Editing a minibinder against a ferric uptake regulation protein

A tyrosine on one helix of the target sat at the heart of the binding site, with an arginine, a tyrosine and an isoleucine from the binder gathered against it. The target was the ferric uptake regulation protein from Verrucomicrobiales, and the binder was a three-helix design of 69 residues.

Target sequence: MNPEVREKIDALFIKKGLRMTRPREIILEAAFSDKGDHFTAEELYAKAKAIDPKASLATLYRTVSLLVEGGLLHEIDLGKGVVSYDPNFIEHPHHNHLICVDCSEVIEFEDQHMSVLEDCITKRLGFSPATKSIQIKAKCDKLRQSGSCNNLINK

Starting binder sequence: SKEEYQRQLLKQIRQLYIDIADGKADKETIKRWIEHLKTVLKEFKDDPEFQKRIKTALEHFEEALEEMQ

Co-folded model of the target and the binder:
Amino acid sequence: MNPEVREKIDALFIKKGLRMTRPREIILEAAFSDKGDHFTAEELYAKAKAIDPKASLATLYRTVSLLVEGGLLHEIDLGKGVVSYDPNFIEHPHHNHLICVDCSEVIEFEDQHMSVLEDCITKRLGFSPATKSIQIKAKCDKLRQSGSCNNLINK
Amino acid sequence: SKEEYQRQLLKQIRQLYIDIADGKADKETIKRWIEHLKTVLKEFKDDPEFQKRIKTALEHFEEALEEMQ
Repeated sequence: MNPEVREKIDALFIKKGLRMTRPREIILEAAFSDKGDHFTAEELYAKAKAIDPKASLATLYRTVSLLVEGGLLHEIDLGKGVVSYDPNFIEHPHHNHLICVDCSEVIEFEDQHMSVLEDCITKRLGFSPATKSIQIKAKCDKLRQSGSCNNLINK
Repeated sequence: SKEEYQRQLLKQIRQLYIDIADGKADKETIKRWIEHLKTVLKEFKDDPEFQKRIKTALEHFEEALEEMQ
């Protein structure tokens, strides 16, 4: 886990009057891995259970809720009320997501031309950007052309 | 719409998990949610991913109820 991210998590727990417990530590290490993968609650739970079979969904949801309230996780809407969590906003506050409506794959991207357009629009409306994030929901061309998707097959 | 209903229900399920972790959920509330979710399973048979999430919640809420007895 990045030391800067750990410092911000520790500060949040102190502010909330919460103790760092072993179950919470496991959830935090899984959520803020060095690879920065997005995750659903189910994916995070599977990772936590692999480390400690006593991991609990109640503790997981409480920890995730605290992190979202504290701005250390950002929610990505996958559709139908399913949420994925982005742990990368502390280190990378200006990135976008493409979300597949078929398999729910989330692809992060940055584009210089899009960034310029976002700034121009913001300025035209009379504002200065604080953070920028756009979500694109997209249909999978391969699925519609070939009838198969490796992500759906591997589920 | 069905999608908006699913969205609100999943949000409420997540809140119940939090309330259980905080010790704010009583047995009667958990029992009502278990029965409600069983009805929801019958209404959404055509959505396997949603059903999986509801079944997971049922298992955990039933376990939480047993631990309170």

That central tyrosine was the target's Tyr61. The binder's first helix ran from the target's Lys80 and Gly81 loop to its Leu57, Ala58, Tyr61 and Arg62, while the third helix faced its Glu42 and Tyr45. Every structure and every effect on binding described here came from computation, not experiment. Each design was made by editing the template, meaning the best binder up to that point.

The first design tried E63D, and binding to the target dropped, per the model. The binder's Glu63, on the third helix, had no lasting contact with the target, and the shorter aspartate left the binder without a reliable placement. The template's contacts did not explain the loss.

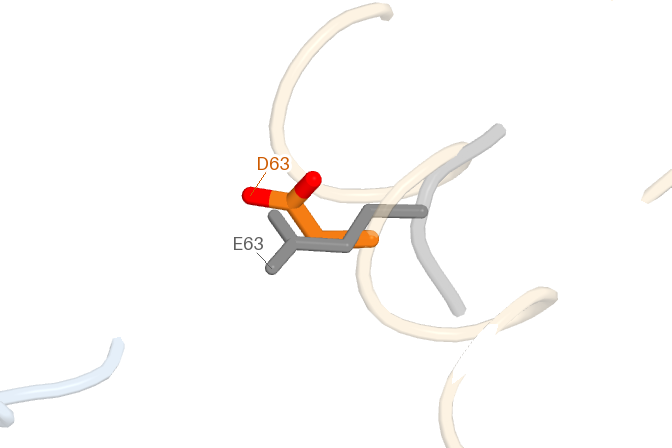
E63D is shown with the old side chain in gray and the new in orange; target residues, blue in the close-ups, are too distant to appear here. Here and below, any dashes link polar atoms that lie close in one sampled model; the text follows the consensus of the predictions, so the two can differ.

The predicted effect of D47E was much weaker binding. The binder's loop residue Asp47 had formed a salt bridge with the target's Lys80. Glutamate kept the charge but added a methylene, which may have suited this template's geometry poorly, though the new complex was too uncertain to tell.

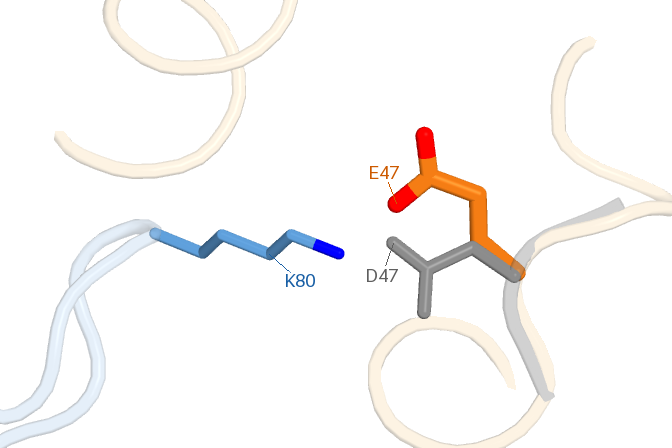
D47E is laid onto the template's pose beside the target's Lys80.

R14M was a probable impairment, and a large one. On the binder's first helix, Arg14 had rested against the target's Tyr61 and hydrogen-bonded to the backbone of its Gly81. Methionine could offer packing but not that hydrogen bond, a plausible reason why no dependable pose emerged.

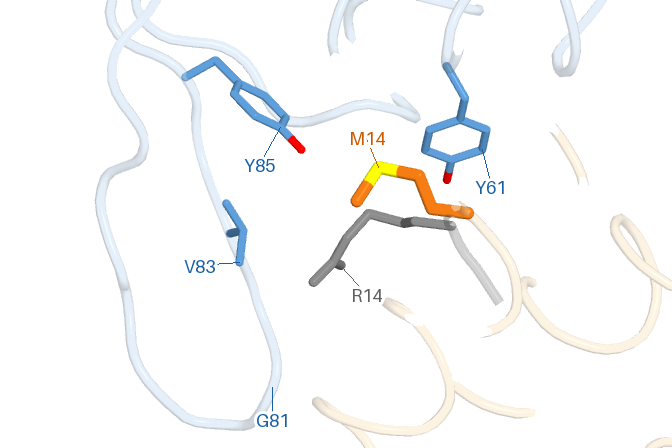
R14M is shown with the target's Tyr61, Gly81, Val83 and Tyr85.

With L10F/R14E/I18L/D22E, modelled binding fell sharply. These edits spanned the first helix's contact face, where Leu10 and Arg14 had met the target's Gly81, Arg14 and Ile18 its Tyr61, and Ile18 and Asp22 its Arg62. The binder's position became uncertain. The charge reversal at position 14 was one suspect, but no single edit could be blamed.

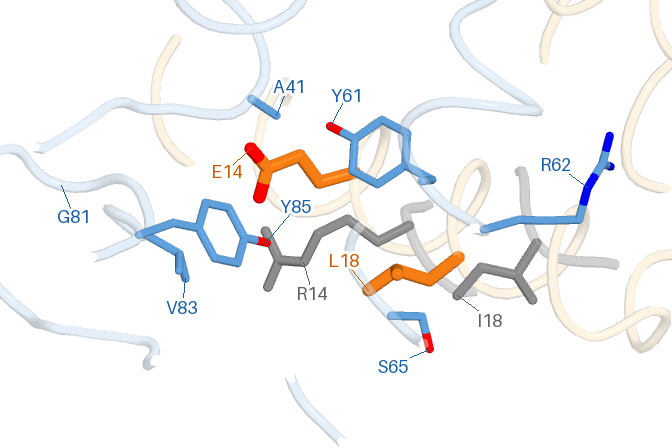
R14E and I18L are shown with target residues including Tyr61, Arg62, Ser65 and Gly81.

The expected result of R7L was far weaker binding. Arg7, early in the binder's first helix, had made a salt bridge with the target's Asp77 and leaned on its Gly81. Leucine gave no trustworthy pose, perhaps because a branched hydrocarbon was a poor partner for this polar stretch of the target.

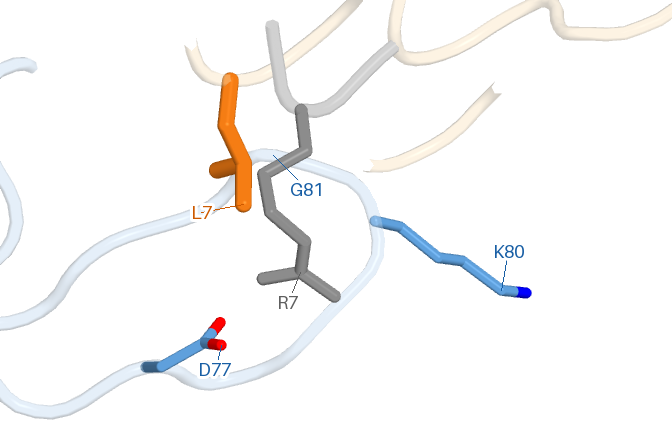
R7L is shown with the target's Asp77, Lys80 and Gly81.

I18M amounted to a large predicted impairment. The binder's Ile18 had nestled against the target's Tyr61 and Arg62, whereas the methionine version could not be placed with confidence. Isoleucine branches close to the backbone and has few conformations, so a longer, floppier chain may have blurred a close fit.

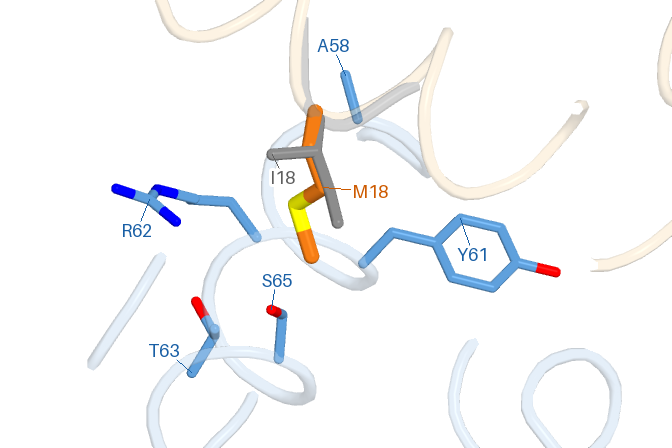
I18M is laid onto the template's pose near the target's Ala58, Tyr61, Arg62 and Ser65.

The next design tried Q6D, and computed binding dropped steeply. The binder's Gln6, on the first helix, had only grazed the target's Lys80. An aspartate might have been expected to attract that lysine, yet no clear binding mode appeared. So faint a contact did not account for the result.

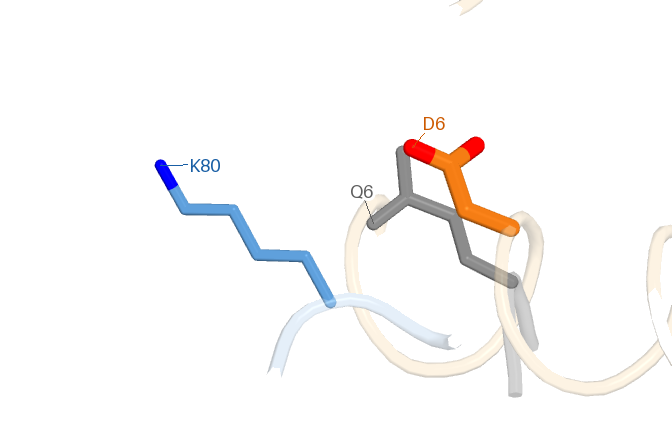
Q6D is shown with the target's Lys80.

The modelled effect of D22E was much weaker binding. The binder's Asp22 had lain against the target's Arg62 and formed a salt bridge with it. Glutamate preserved the charge but yielded no reliable complex, suggesting that the reach of the acid mattered too.

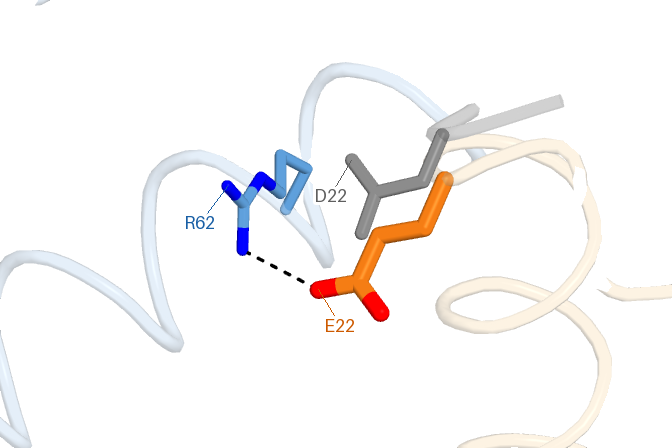
D22E is shown with the target's Arg62.

I18Q was probably a severe impairment. It put a flexible, polar amide where the binder's isoleucine had covered the target's Tyr61 and Arg62, and the pose became doubtful. Together with the methionine result, this pointed to a preference for a compact, branched hydrophobic residue.

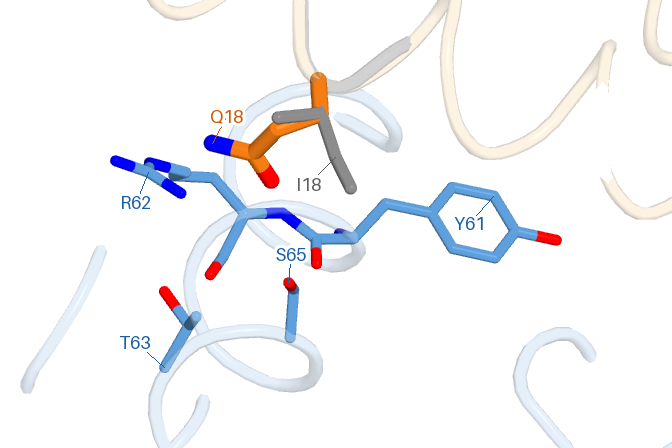
I18Q is laid onto the template's pose near the target's Tyr61, Arg62, Thr63 and Ser65.

With Y17F/H36I/D47E/Q51V, binding rose, per the model. The binder's Phe17 sat against the target's Leu57, Ala58 and Tyr61 just as tyrosine had, so those contacts needed no hydroxyl. The binder's Glu47 kept the salt bridge to the target's Lys80. Ile36 and Val51, on the binder's second and third helices, made no steady target contact, like the residues they replaced.

No edit could be credited separately. Notably, D47E had been very costly alone, so its effect apparently depended on the surrounding sequence. All four edits were carried forward in the new template.

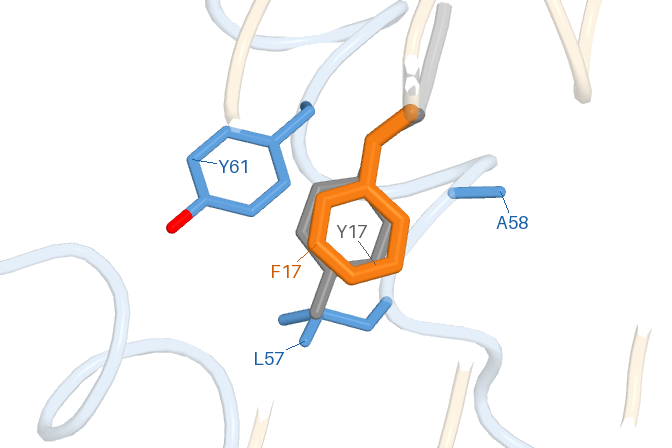
Y17F is shown with the target's Leu57, Ala58 and Tyr61.

The expected result of E3Y/Q6D/L10S/R14W was far weaker binding. The binder's Glu3 and Arg14 had hydrogen-bonded to the target's backbone at Lys80 and Gly81, respectively, while its Gln6 brushed that lysine and its Leu10 covered the glycine. No credible pose remained. The hold on this loop may have been dismantled, although Q6D alone had already been damaging.

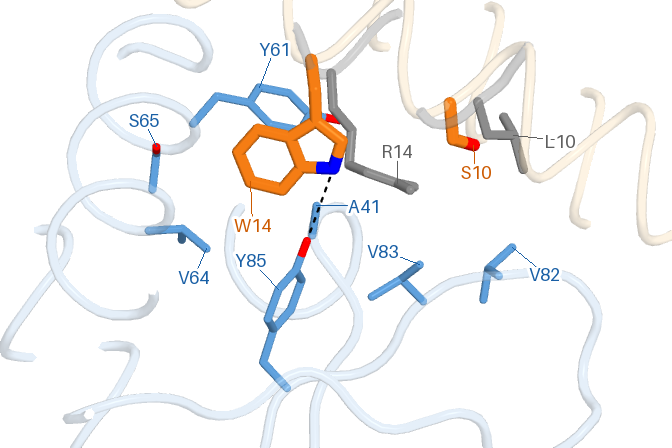
R14W and L10S are shown with target residues including Tyr61, Val82, Val83 and Tyr85.

R14K was a large probable impairment. Lysine kept the positive charge of the binder's Arg14, but the complex was no longer well defined. Since methionine had also fared badly, arginine's flat guanidinium group seemed important for lying against the target's Tyr61 while donating a hydrogen bond to its Gly81.

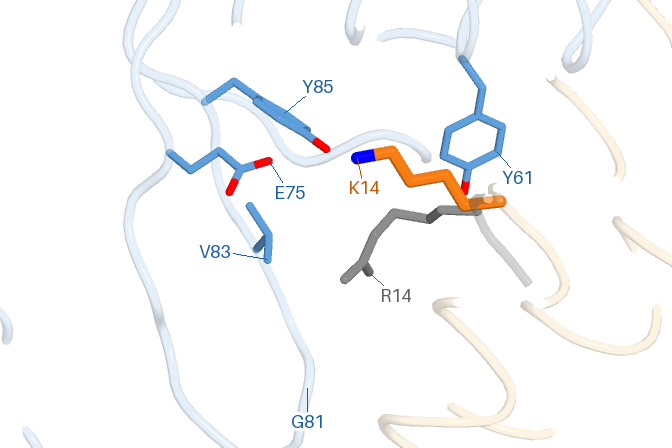
R14K is shown with target residues including Tyr61, Glu75 and Gly81.

When D26S was tried, modelled binding rose. Position 26 lay in the loop after the binder's first helix, and neither aspartate nor serine held a contact with the target. The interface therefore offered no explanation, though altered loop shape or overall charge was possible. Ser26 joined the template.

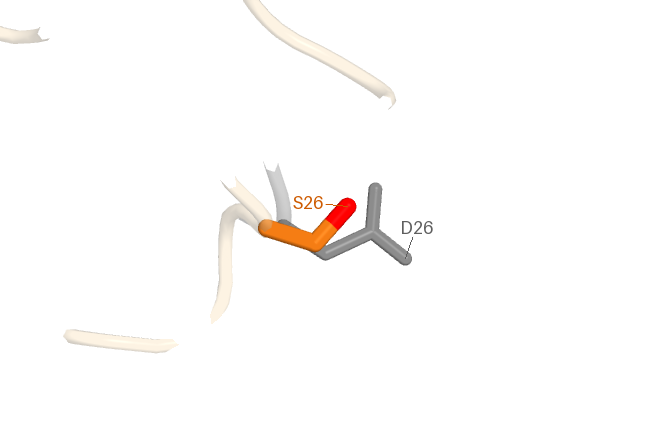
D26S is shown with no target residue near enough to draw.

The predicted effect of F17Y/A21D/R53K/L58I was much weaker binding. The binder's Phe17 had covered the target's Leu57, Ala58 and Tyr61, and its Ala21 had fitted against the target's Ala58 and Arg62. Its Arg53 had touched the target's Val82 and paired with the target's Glu42, while its Leu58 lay outside the interface. The edited binder found no convincing placement. Crowding at position 21 or a disturbed salt bridge at 53 might have contributed, but the edits were not separated.

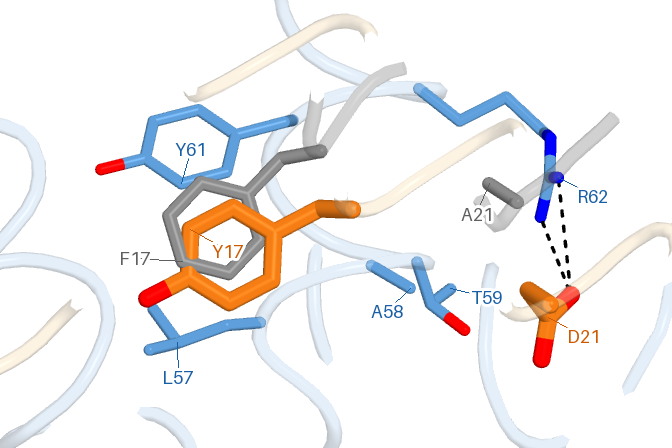
F17Y and A21D are shown with target residues including Leu57, Ala58, Tyr61 and Arg62.

K31R was a probable wash. It exchanged one positive side chain for another on the binder's second helix, and neither engaged the target. The template kept Lys31.

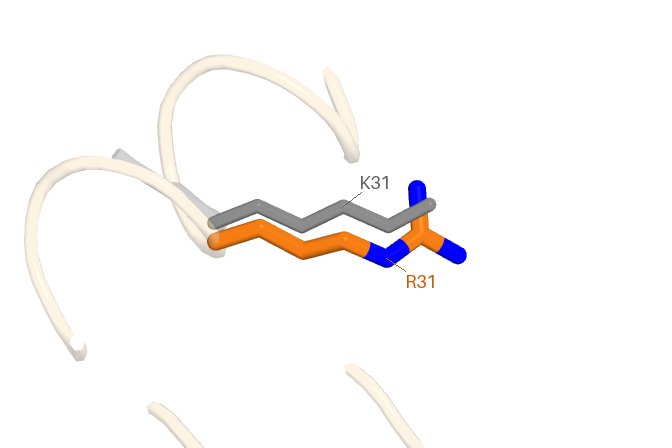
K31R is shown with no target residue near enough to draw.

With H60G, computed binding rose greatly. His60, on the binder's third helix, had hydrogen-bonded to the target's Tyr45 and pressed against both that ring and the target's Leu57. Glycine merely skimmed the leucine, but its neighbours gained contacts: the binder's Thr56 settled against the target's Glu42 and Tyr45, and the binder's Glu63 took over the hydrogen bond to that tyrosine.

The histidine had apparently been obstructing a better fit, which a residue can do even while making respectable contacts of its own. Gly60 entered the template.

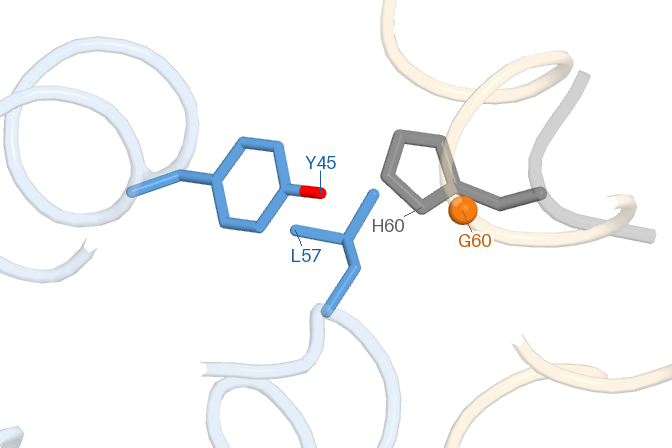
H60G is shown with the target's Tyr45 and Leu57.

E3D was predicted to leave binding neither stronger nor weaker. The binder's shorter Asp3 still touched the target's Lys80 but lost glutamate's hydrogen bond to its backbone. That bond seemed to add little in this template, which retained Glu3.

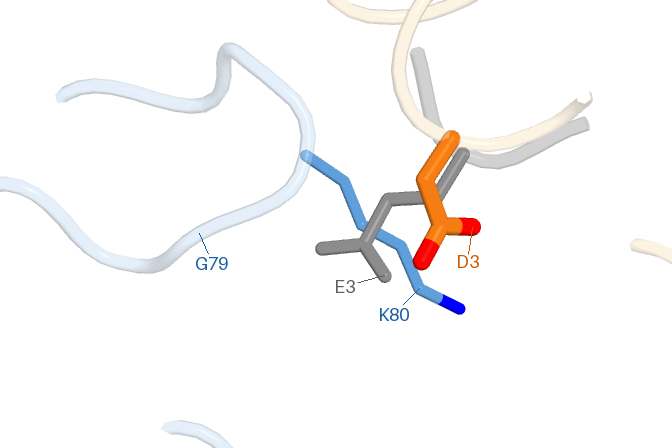
E3D is shown with the target's Gly79 and Lys80.

Q6M probably made little difference. The glancing contact between the binder's Gln6 and the target's Lys80 disappeared with methionine. The earlier loss with Q6D thus more likely reflected aspartate itself, or the older template, than a need for glutamine. The edit was not kept.

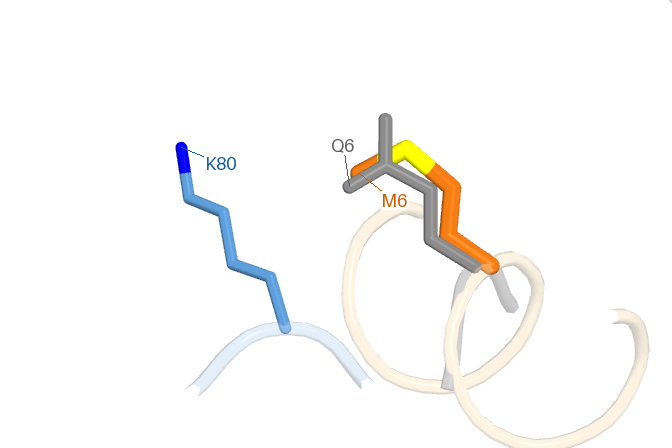
Q6M is shown with the target's Lys80.

When R7H was tried, binding held steady, per the model. In this template the binder's Arg7 lay against the target's Gly81 but no longer paired with its Asp77. Histidine kept the glycine contact and also reached the target's Lys80. Its polarity, or the absence of a salt bridge to lose, may explain why it was tolerated where leucine had not been. Arg7 stayed.

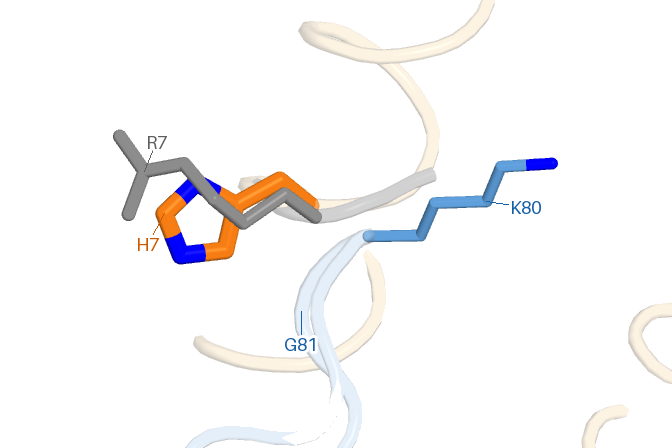
R7H is shown with the target's Lys80 and Gly81.

The best design overall carried Y17F/D26S/H36I/D47E/Q51V/H60G and was predicted to bind far better than the start, with a confidently modelled interface.

Final binder sequence: SKEEYQRQLLKQIRQLFIDIADGKASKETIKRWIEILKTVLKEFKDEPEFVKRIKTALEGFEEALEEMQ

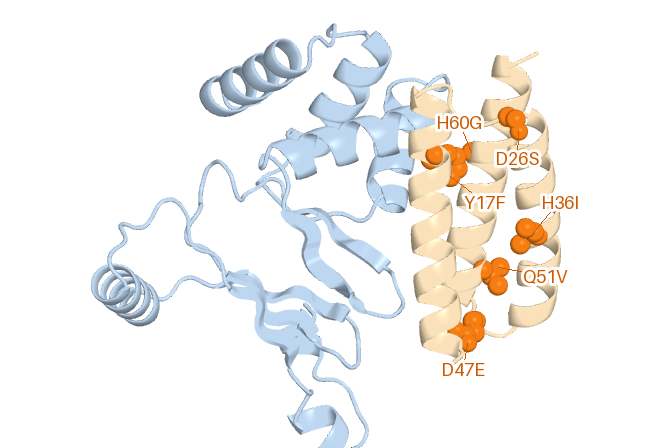
The final complex is shown with the target in pale blue, the binder in pale orange and the side chains that differ from the start as orange spheres.

The predictions favored a binder whose first helix fitted closely around the target's Tyr61. That meant arginine at binder position 14 to link this ring to the target's Gly81, an aromatic ring at 17, isoleucine at 18, and aspartate at 22 to pair with the target's Arg62. The binder's Leu10, Ile20 and Ala21 added nonpolar packing, though none was tested alone. Positions 3, 6 and 7 allowed some variation in the final template, but aspartate at 6 and leucine at 7 were strongly disfavored in the starting one.

On the binder's third helix, the predictions favored glycine over histidine at 60, apparently making room for Thr56 and Glu63 to meet the target's Tyr45. That glutamate also formed a salt bridge with the target's Lys49 and touched its Ser56, while the binder's Arg53 paired with the target's Glu42. The edits to avoid included several that looked mild, such as R14K, I18M and D22E: at these positions the modelled target appeared to want a particular length and shape as well as a particular charge or hydrophobicity.